The starting design is a helical minibinder of 85 residues, set against a type-4 uracil-DNA glycosylase from Methanocella.

Target sequence: MDPDLERMVELLNEIDDILCCPRCDLALSRTKVVVGSGPLDARIVLIGEAPGRNEDEKGEPFVGAAGRNLDALLEKSGIQRRDVYITNVVKCRPPGNRPPRACEIEACHPYLQRQLEAISPKIIVLMGRTAAEAMLERKVNLGKEHGTVIEKGGIKYMITYHPAAMIYNQWLGDTIAGDFKKVSALLLEG

Starting binder sequence: DIDIEEKMREIRSMSDKELRYLAYRVYQAILFMGNRVESSDDKRRAEELRKRVKRAIERNNFDGMLDIMEEYLEFLRDYRRRENQ

The predicted pose of the binder on its target:
Amino acid sequence: MDPDLERMVELLNEIDDILCCPRCDLALSRTKVVVGSGPLDARIVLIGEAPGRNEDEKGEPFVGAAGRNLDALLEKSGIQRRDVYITNVVKCRPPGNRPPRACEIEACHPYLQRQLEAISPKIIVLMGRTAAEAMLERKVNLGKEHGTVIEKGGIKYMITYHPAAMIYNQWLGDTIAGDFKKVSALLLEG
Amino acid sequence: DIDIEEKMREIRSMSDKELRYLAYRVYQAILFMGNRVESSDDKRRAEELRKRVKRAIERNNFDGMLDIMEEYLEFLRDYRRRENQ
């Protein structure tokens, strides 16, 4: 079978599995599953924490206030949103927008791993502490580690703040924009 | 308003690989459209079309992909016309 066809079929099967997932208690409270969005051949994957209210209602990632902040960050760095794949460490909204619990992240993690295997990106952007800790499997200090690039398995991982952080800490806007410009530069290096 | 004939001419000129990647993007577009449409008929139409595009991809059925893309464009045009009324 053509390797590209195999990856595509695998991702489509993952999407079907995620859409009907009952693996954790978030299935009891979500309105819609938020699988992710973007091209199969995306060179950049952006990973956030969890769907918020707008995402839960629409079934689409980053379509609320944090999503508008993300759009502005991508525009400033010359990255087209249509060219990136966007998802979260959990695919279902936690009640009251609380952070996802460790058991919920663990239950959902196999989906994220299989999505990343199917897409095989060059760069993964870890947006916020929850995404960074889930993917790197260690504690992360964003103040010290944002903008850091970690190479693992031929993939470059960039740690940055979650775009939602700009809602309450507007001074982070320039900091996060700088991190996204570094992502753009990494893409040019190949 | 969508010019379906023009769009289908562009799509028919694509390589097999390009067509598969477009079919994947159409699958996602239908998923999101199905979340937005309100009528039960439109929801069923979107769900049926999503399943069909997945099967066409699984079977590497390019003629099927082309048929589905034309149906998707018709669905999108019908939806937009109703919103403008």

All structures here are models, and every effect on binding is computed from them rather than measured.

The binder's second helix supplies most of the interface. Its Tyr24 lies against a hydrophobic patch formed by target Met8, Leu11, Leu12, Pro39 and Leu40, while its Phe32 meets target loop residues Ser37 and Glu60. From the third helix, Arg50 and Lys54 form salt bridges with target Asp16. Each round makes substitutions in the best binder so far, called the incumbent, and is judged against it.

## Round 1: Tyr21 and Phe32

Phenylalanine goes in place of Tyr21, which touches target Asp4, Met8 and Asp41, and valine in place of Phe32, which touches target Ser37 and Glu60. The predicted effect is strongly negative. The variant has no reliable placement on the target, and the two substitutions cannot be judged separately.

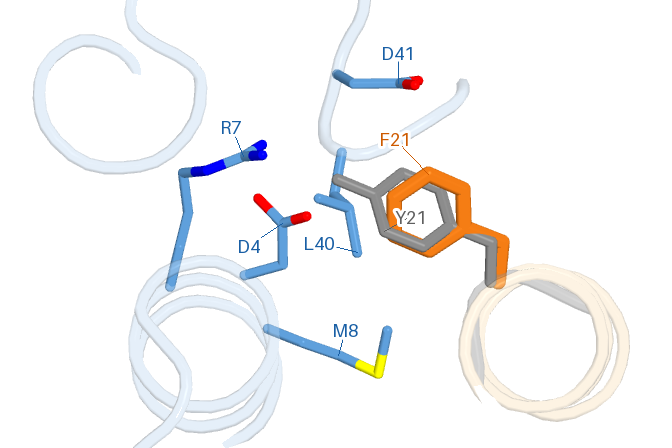
Phenylalanine in place of Tyr21, old side chain gray and new orange, with target Asp4, Met8 and Asp41 in blue. Only one of the repeated predictions is pictured each time, with dashes for its possible hydrogen bonds; only those that persist from model to model count as bonds in the text.

## Round 2: Gln28 and Phe32

Gln28 hydrogen-bonds to the backbone of target Gly38. This round puts valine in its place, and tyrosine in place of Phe32, beside target Ser37 and Glu60. Predicted binding is weaker. Tyr32 keeps those neighbors and adds hydrogen bonds to the backbone of target Gly36 and Ser37, but Val28 makes no lasting contact. Losing the glutamine's bond may outweigh the additions.

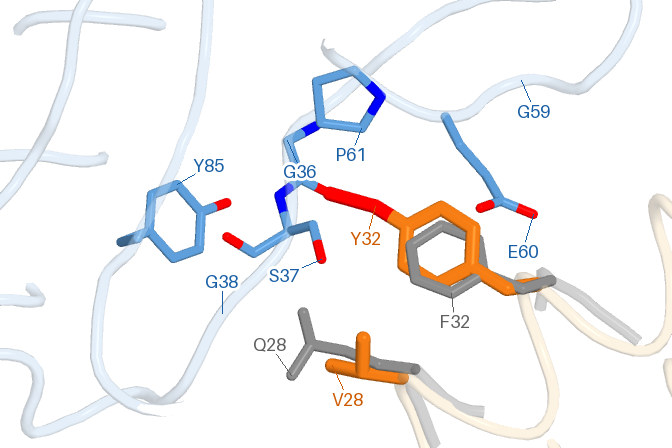
Valine in place of Gln28 and tyrosine in place of Phe32, with target Gly36, Ser37, Gly38 and Glu60.

## Round 3: Arg50 and Glu58

Asparagine stands in place of Arg50, a salt-bridge partner of target Asp16, and leucine in place of Glu58, which rests on target Val9. The pair is predicted to be severely damaging. No dependable bound arrangement emerges, so the lost charge pairing is only a possible cause.

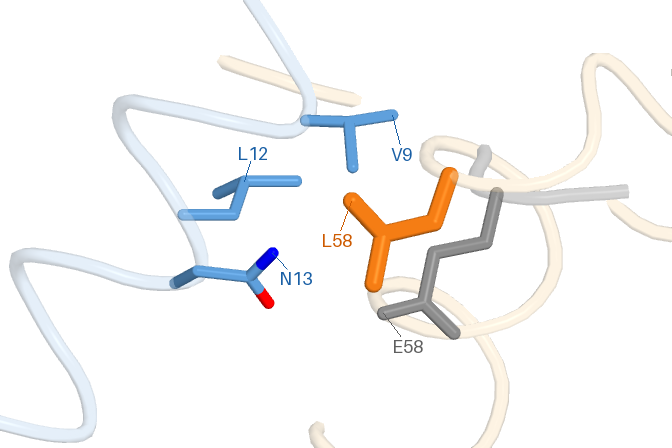
Leucine in place of Glu58, overlaid on the incumbent's pose, with target Val9, Leu12 and Asn13.

## Round 4: Phe32

The sole substitution is leucine in place of Phe32, whose ring lies against target Ser37 and Glu60. It is computed to be unfavorable. Leu32 reaches only Glu60, and binder Asn35 loses its hydrogen bond to the backbone of target Lys58. A flat ring probably spans these loops better than a smaller, branched side chain.

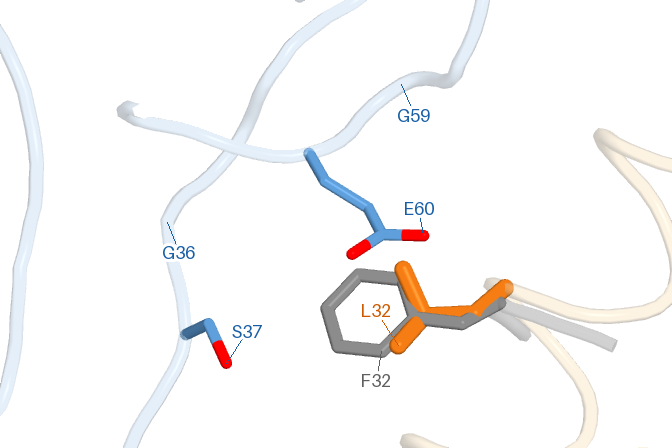
Leucine in place of Phe32, with target Gly36, Ser37, Gly59 and Glu60.

## Round 5: Gly64

In the fourth helix, alanine goes in place of Gly64, which has no persistent target contact. This is predicted to impair binding, so the starting design remains the incumbent. The variant's placement is uncertain, and contacts offer no explanation.

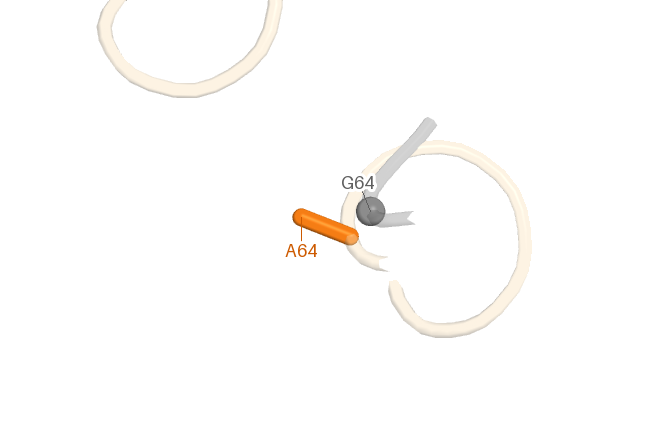
Alanine in place of Gly64, with no target residue near enough to draw.

## Round 6: Tyr24

Tyr24 sits on the target's hydrophobic patch and hydrogen-bonds to the backbone of target Gly38. Phenylalanine in its place removes the hydroxyl. Predicted binding is stronger, and this variant becomes the incumbent.

Phe24 gives up the hydrogen bond but keeps the patch contacts and adds target Ile15. Binder Arg25 also gains a hydrogen bond to the backbone of target Arg82. Burying a hydroxyl costs it its interactions with water, so a purely nonpolar ring may suit this site better.

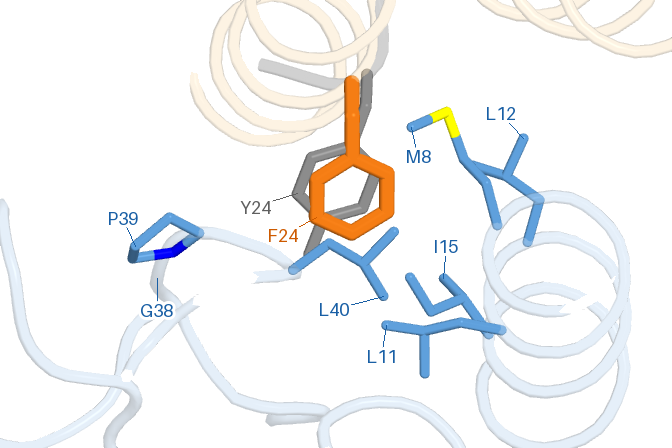
Phenylalanine in place of Tyr24, with target Met8, Leu11, Leu12, Ile15, Pro39 and Leu40.

## Round 7: Arg20 and Tyr21

Leucine goes in place of Arg20, which forms a salt bridge with target Asp2 and leans on target Leu5 and Met8. Phenylalanine goes in place of Tyr21, now touching target Met8, Leu40 and Asp41. The pair is predicted to be advantageous, and both are carried forward.

Leu20 retains the nonpolar contacts without the salt bridge, while Phe21 keeps its neighbors and adds target Asp4. More hydrophobic surroundings for target Met8 may help, though neither substitution can take sole credit. Phe21 also appeared in round 1, which casts suspicion on Val32 there, albeit in a different background.

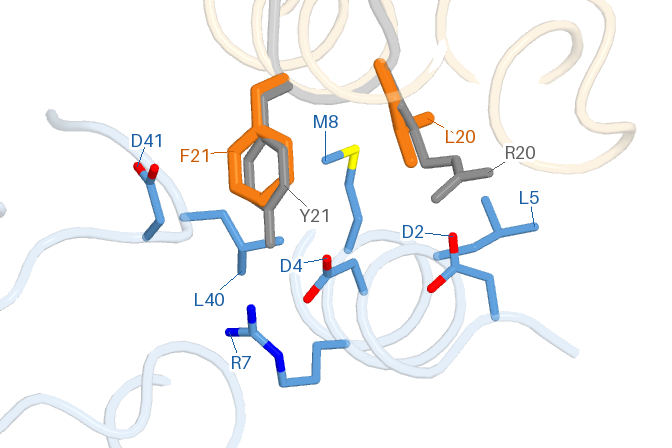
Leucine in place of Arg20 and phenylalanine in place of Tyr21, with target Asp2, Asp4, Leu5, Met8 and Leu40.

## Round 8: Arg25, Lys43, Glu58 and Ile68

Methionine stands in place of Arg25, which touches target Pro39 and bonds to the backbone of target Arg82, close to that residue's positive charge. Valine goes in place of Glu58, on target Val9, and of Lys43 and Ile68, both off the interface. The predicted effect is positive, and all four enter the incumbent.

Met25 lies against target Gly38 and Pro39, Val58 still meets target Val9, and the other valines stay out of contact. Relief of charge repulsion is a plausible reason, as is a nonpolar partner for Val9, but the contributions are not separated.

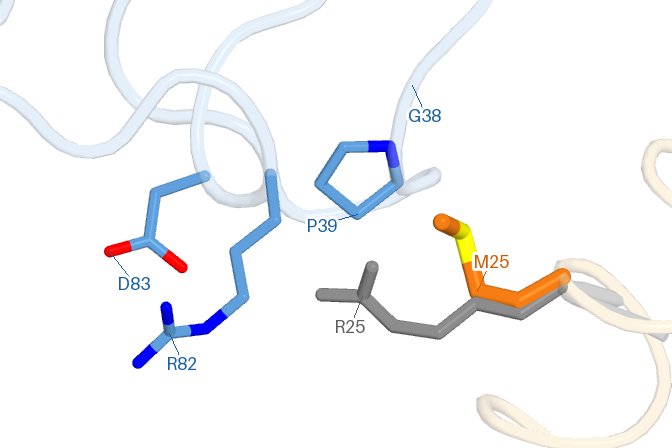
Methionine in place of Arg25, with target Gly38, Pro39, Arg82 and Asp83.

## Round 9: Phe32 and Glu83

Leucine in place of Phe32, on target Ser37 and Glu60, comes with glutamine in place of Glu83, outside the interface. Predicted binding is much weaker. Leu32 loses Ser37, binder Phe24 loses target Ile15, and Gln83 gains no partner. Given round 4, the missing ring is the likelier cause.

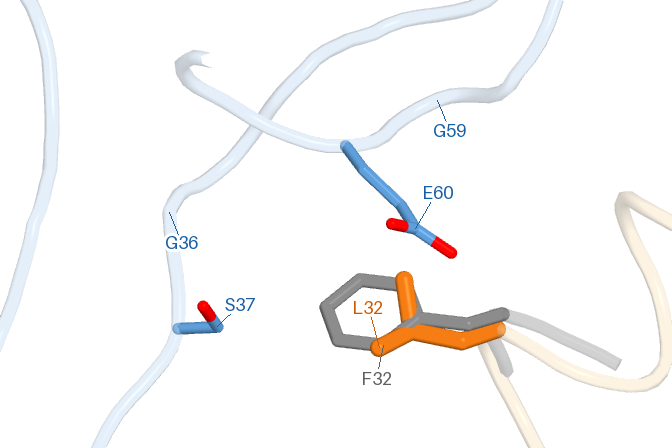
Leucine in place of Phe32, beside target Ser37 and Glu60.

## Round 10: Phe24 and Leu31

This round puts leucine in place of Phe24, on the hydrophobic patch, and arginine in place of Leu31, which touches target Leu19. The combination is computed to be highly unfavorable. The complex cannot be modeled with confidence, but a smaller side chain on the patch and a charge beside Leu19 could each weaken nonpolar packing.

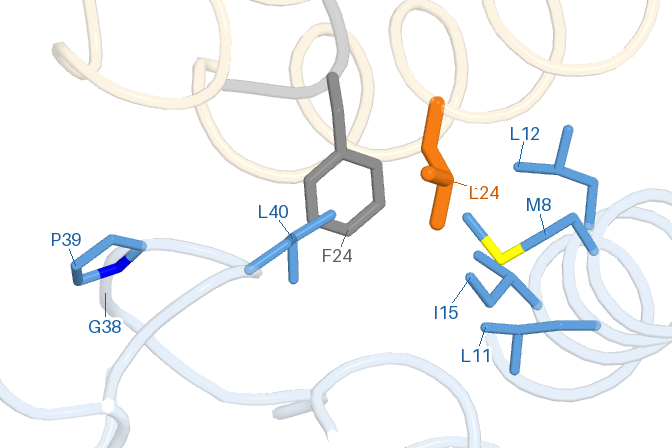
Leucine in place of Phe24, with target Met8, Leu11, Leu12, Ile15 and Leu40.

## Round 11: Phe21 and Asn35

Leucine goes in place of Phe21, which contacts target Asp4, Met8, Leu40 and Asp41. Alanine goes in place of Asn35, which touches target Lys32 and Lys58 and bonds to the latter's backbone. Together they are predicted to impair binding greatly. Leu21 keeps only Leu40 and Asp41, and Ala35 only Lys32. Both side chains appear too short for their predecessors' roles.

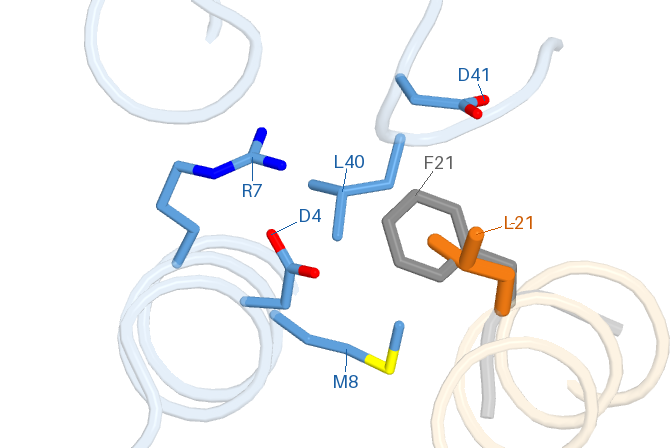
Leucine in place of Phe21, with target Asp4, Met8, Leu40 and Asp41.

## Round 12: Ile4 and Asn61

Valine in place of Ile4 and serine in place of Asn61 alter two positions without regular target contact. They are predicted to be tolerated, with little change, and the incumbent stays. Neither new residue engages the target. Binder Lys54 loses its packing against target Asp16, at no evident cost.

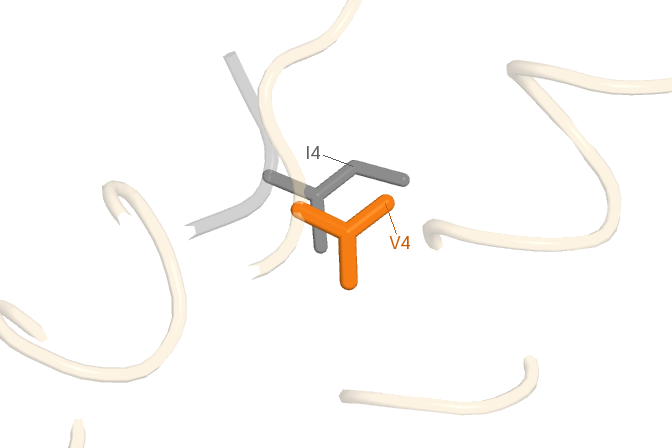
Valine in place of Ile4, with no target residue close enough to show.

## Round 13: Glu10 and Phe32

Arginine goes in place of Glu10, off the interface in the first helix, and leucine in place of Phe32, against target Ser37 and Glu60. The predicted effect is sharply negative. Arg10 finds no partner and Leu32 again holds only Glu60, suggesting the same packing deficit as before.

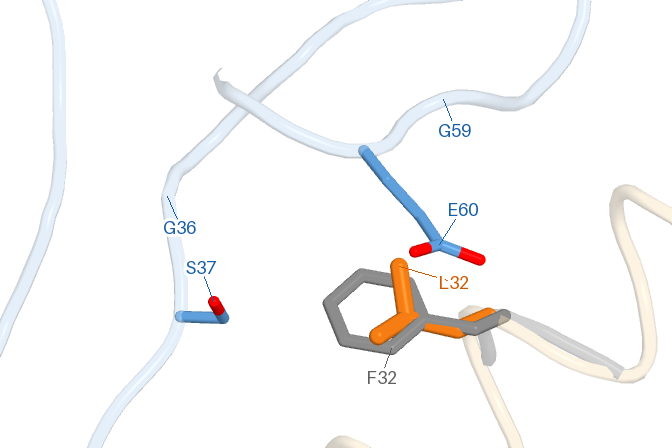
Leucine in place of Phe32, near target Ser37, Gly59 and Glu60.

## Round 14: Tyr27, Phe32, Arg36 and Asn60

Methionine goes in place of Tyr27, which touches target Leu12 and Ile15 and hydrogen-bonds to target Asp16, and of Asn60, on target Leu5. Tyrosine goes in place of Phe32, on target Ser37 and Glu60, and of Arg36, which forms a salt bridge with that glutamate. The set is predicted to be very damaging. No trustworthy pose results, though removing polar partners of two target carboxylates may contribute.

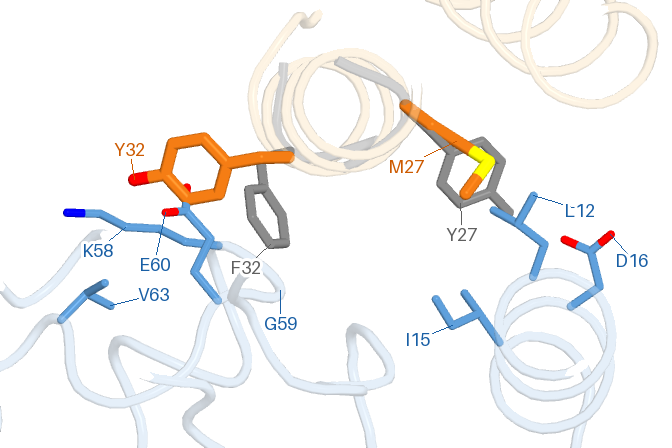
Methionine in place of Tyr27 and tyrosine in place of Phe32, overlaid on the incumbent's pose, with target Leu12, Ile15, Asp16 and Glu60.

## Round 15: Asp41 and Asp67

Serine stands in place of the binder's Asp41 and alanine in place of its Asp67, neither of which engages the target. Predicted binding is essentially unchanged, and neither is kept. The new residues also lie outside the interface, probably explaining the indifference.

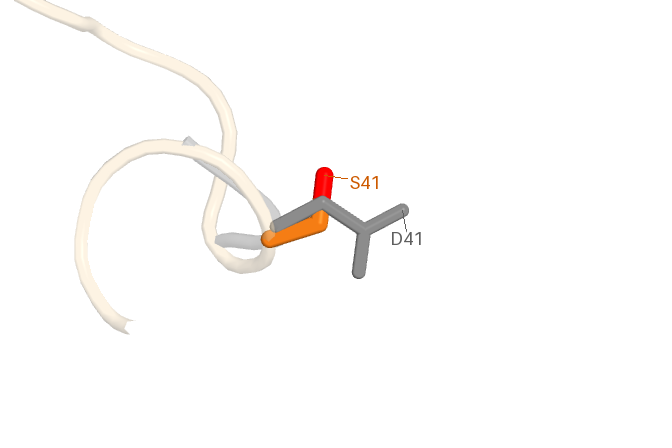
Serine in place of binder Asp41, with no target residue in range.

## Round 16: Lys7 and Phe32

Aspartate in place of Lys7, which has no stable target partner, accompanies leucine in place of Phe32, on target Ser37 and Glu60. The result is computed to be unfavorable. Asp7 stays off the interface, and Leu32 once more misses Ser37, the likely common thread among designs carrying it.

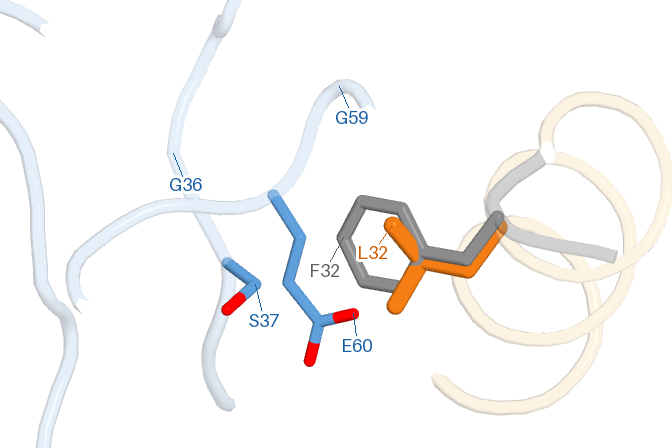
Leucine in place of Phe32, alongside target Gly36, Ser37 and Glu60.

## Round 17: Lys17 and Phe21

Asparagine goes in place of Lys17, which forms a salt bridge with target Asp4, and isoleucine in place of Phe21, on target Asp4, Met8, Leu40 and Asp41. Predicted binding is far weaker. The salt bridge disappears, and Ile21 loses Asp4 and Met8, just as leucine did. Either substitution could loosen the hold on this target helix.

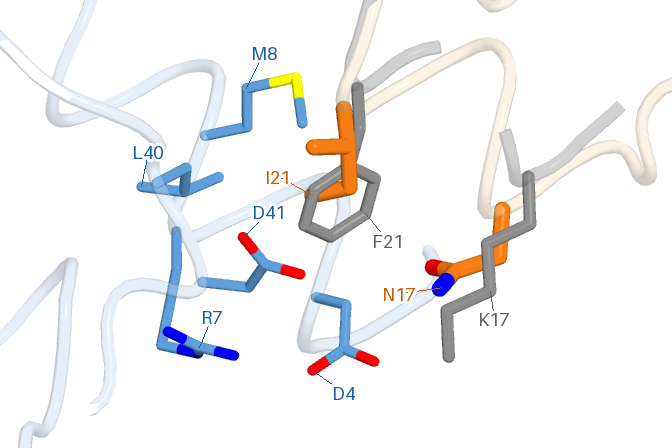
Asparagine in place of Lys17 and isoleucine in place of Phe21, with target Asp4, Met8, Leu40 and Asp41.

## Round 18: Phe24

Leucine in place of Phe24 is now tried alone, removing a ring that touches target Met8, Leu11, Leu12, Ile15, Pro39 and Leu40. It is predicted to impair binding severely. Leu24 reaches only Met8 and Leu12.

Other binder contacts shift too: Leu20 loses target Met8, Phe21 loses target Asp4, Lys17 trades target Asp4 for Asp2, and Lys54 gains packing against target Asn13. The ring apparently both fills the patch and positions its neighbors.

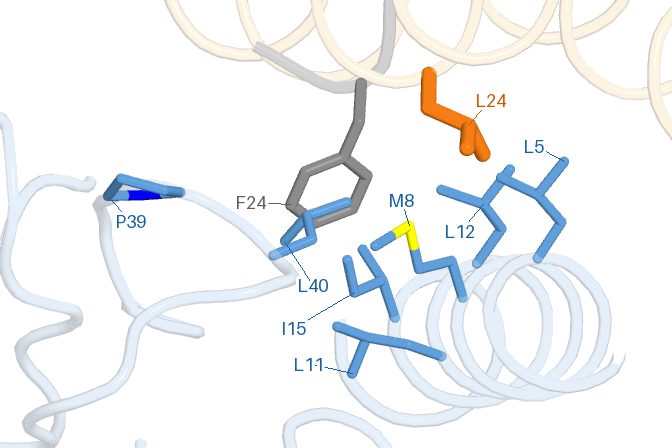
Leucine in place of Phe24, amid target Met8, Leu11, Leu12, Ile15, Pro39 and Leu40.

## The resulting design

The best design is the incumbent from round 8, with predicted binding much stronger than at the start. It carries Phe24 from round 6, Leu20 and Phe21 from round 7, and Met25, Val43, Val58 and Val68 from round 8.

Final binder sequence: DIDIEEKMREIRSMSDKELLFLAFMVYQAILFMGNRVESSDDVRRAEELRKRVKRAIVRNNFDGMLDVMEEYLEFLRDYRRRENQ

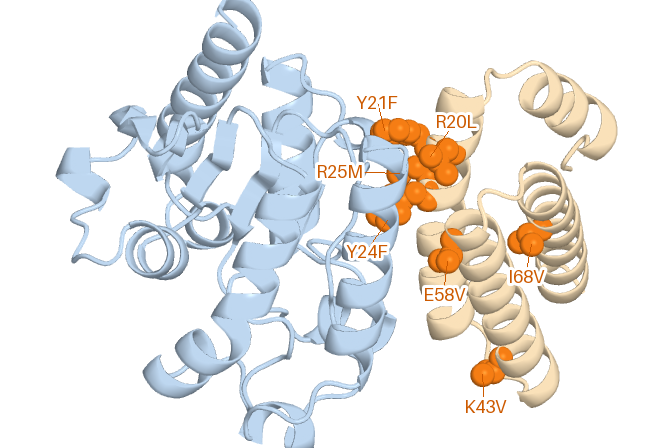
The whole final complex, target pale blue and binder pale orange, with side chains that differ from the start as orange spheres.

Against this target, the predictions favor a helix presenting phenylalanine at binder positions 21, 24 and 32. The first two rings bridge the target's Met8 helix and Leu40 loop, while the third spans target Ser37 and Glu60. Single substitutions support the choices at 24 and 32. The case for Phe21, and for nonpolar residues at binder positions 20, 25 and 58, rests on combined changes.

Around this core, the favored designs keep Leu31 against target Leu19, Gln28 and Asn35 bonded to the target backbone, and Tyr27 bonded to target Asp16. They also keep positive charges at binder positions 17, 36, 50 and 54, facing target carboxylates, although none of these surrounding residues is tested alone. The predictions argue against replacing the three rings with smaller aliphatic side chains, against a hydroxyl on the ring at 24 and, more tentatively, against a positive charge beside target Arg82.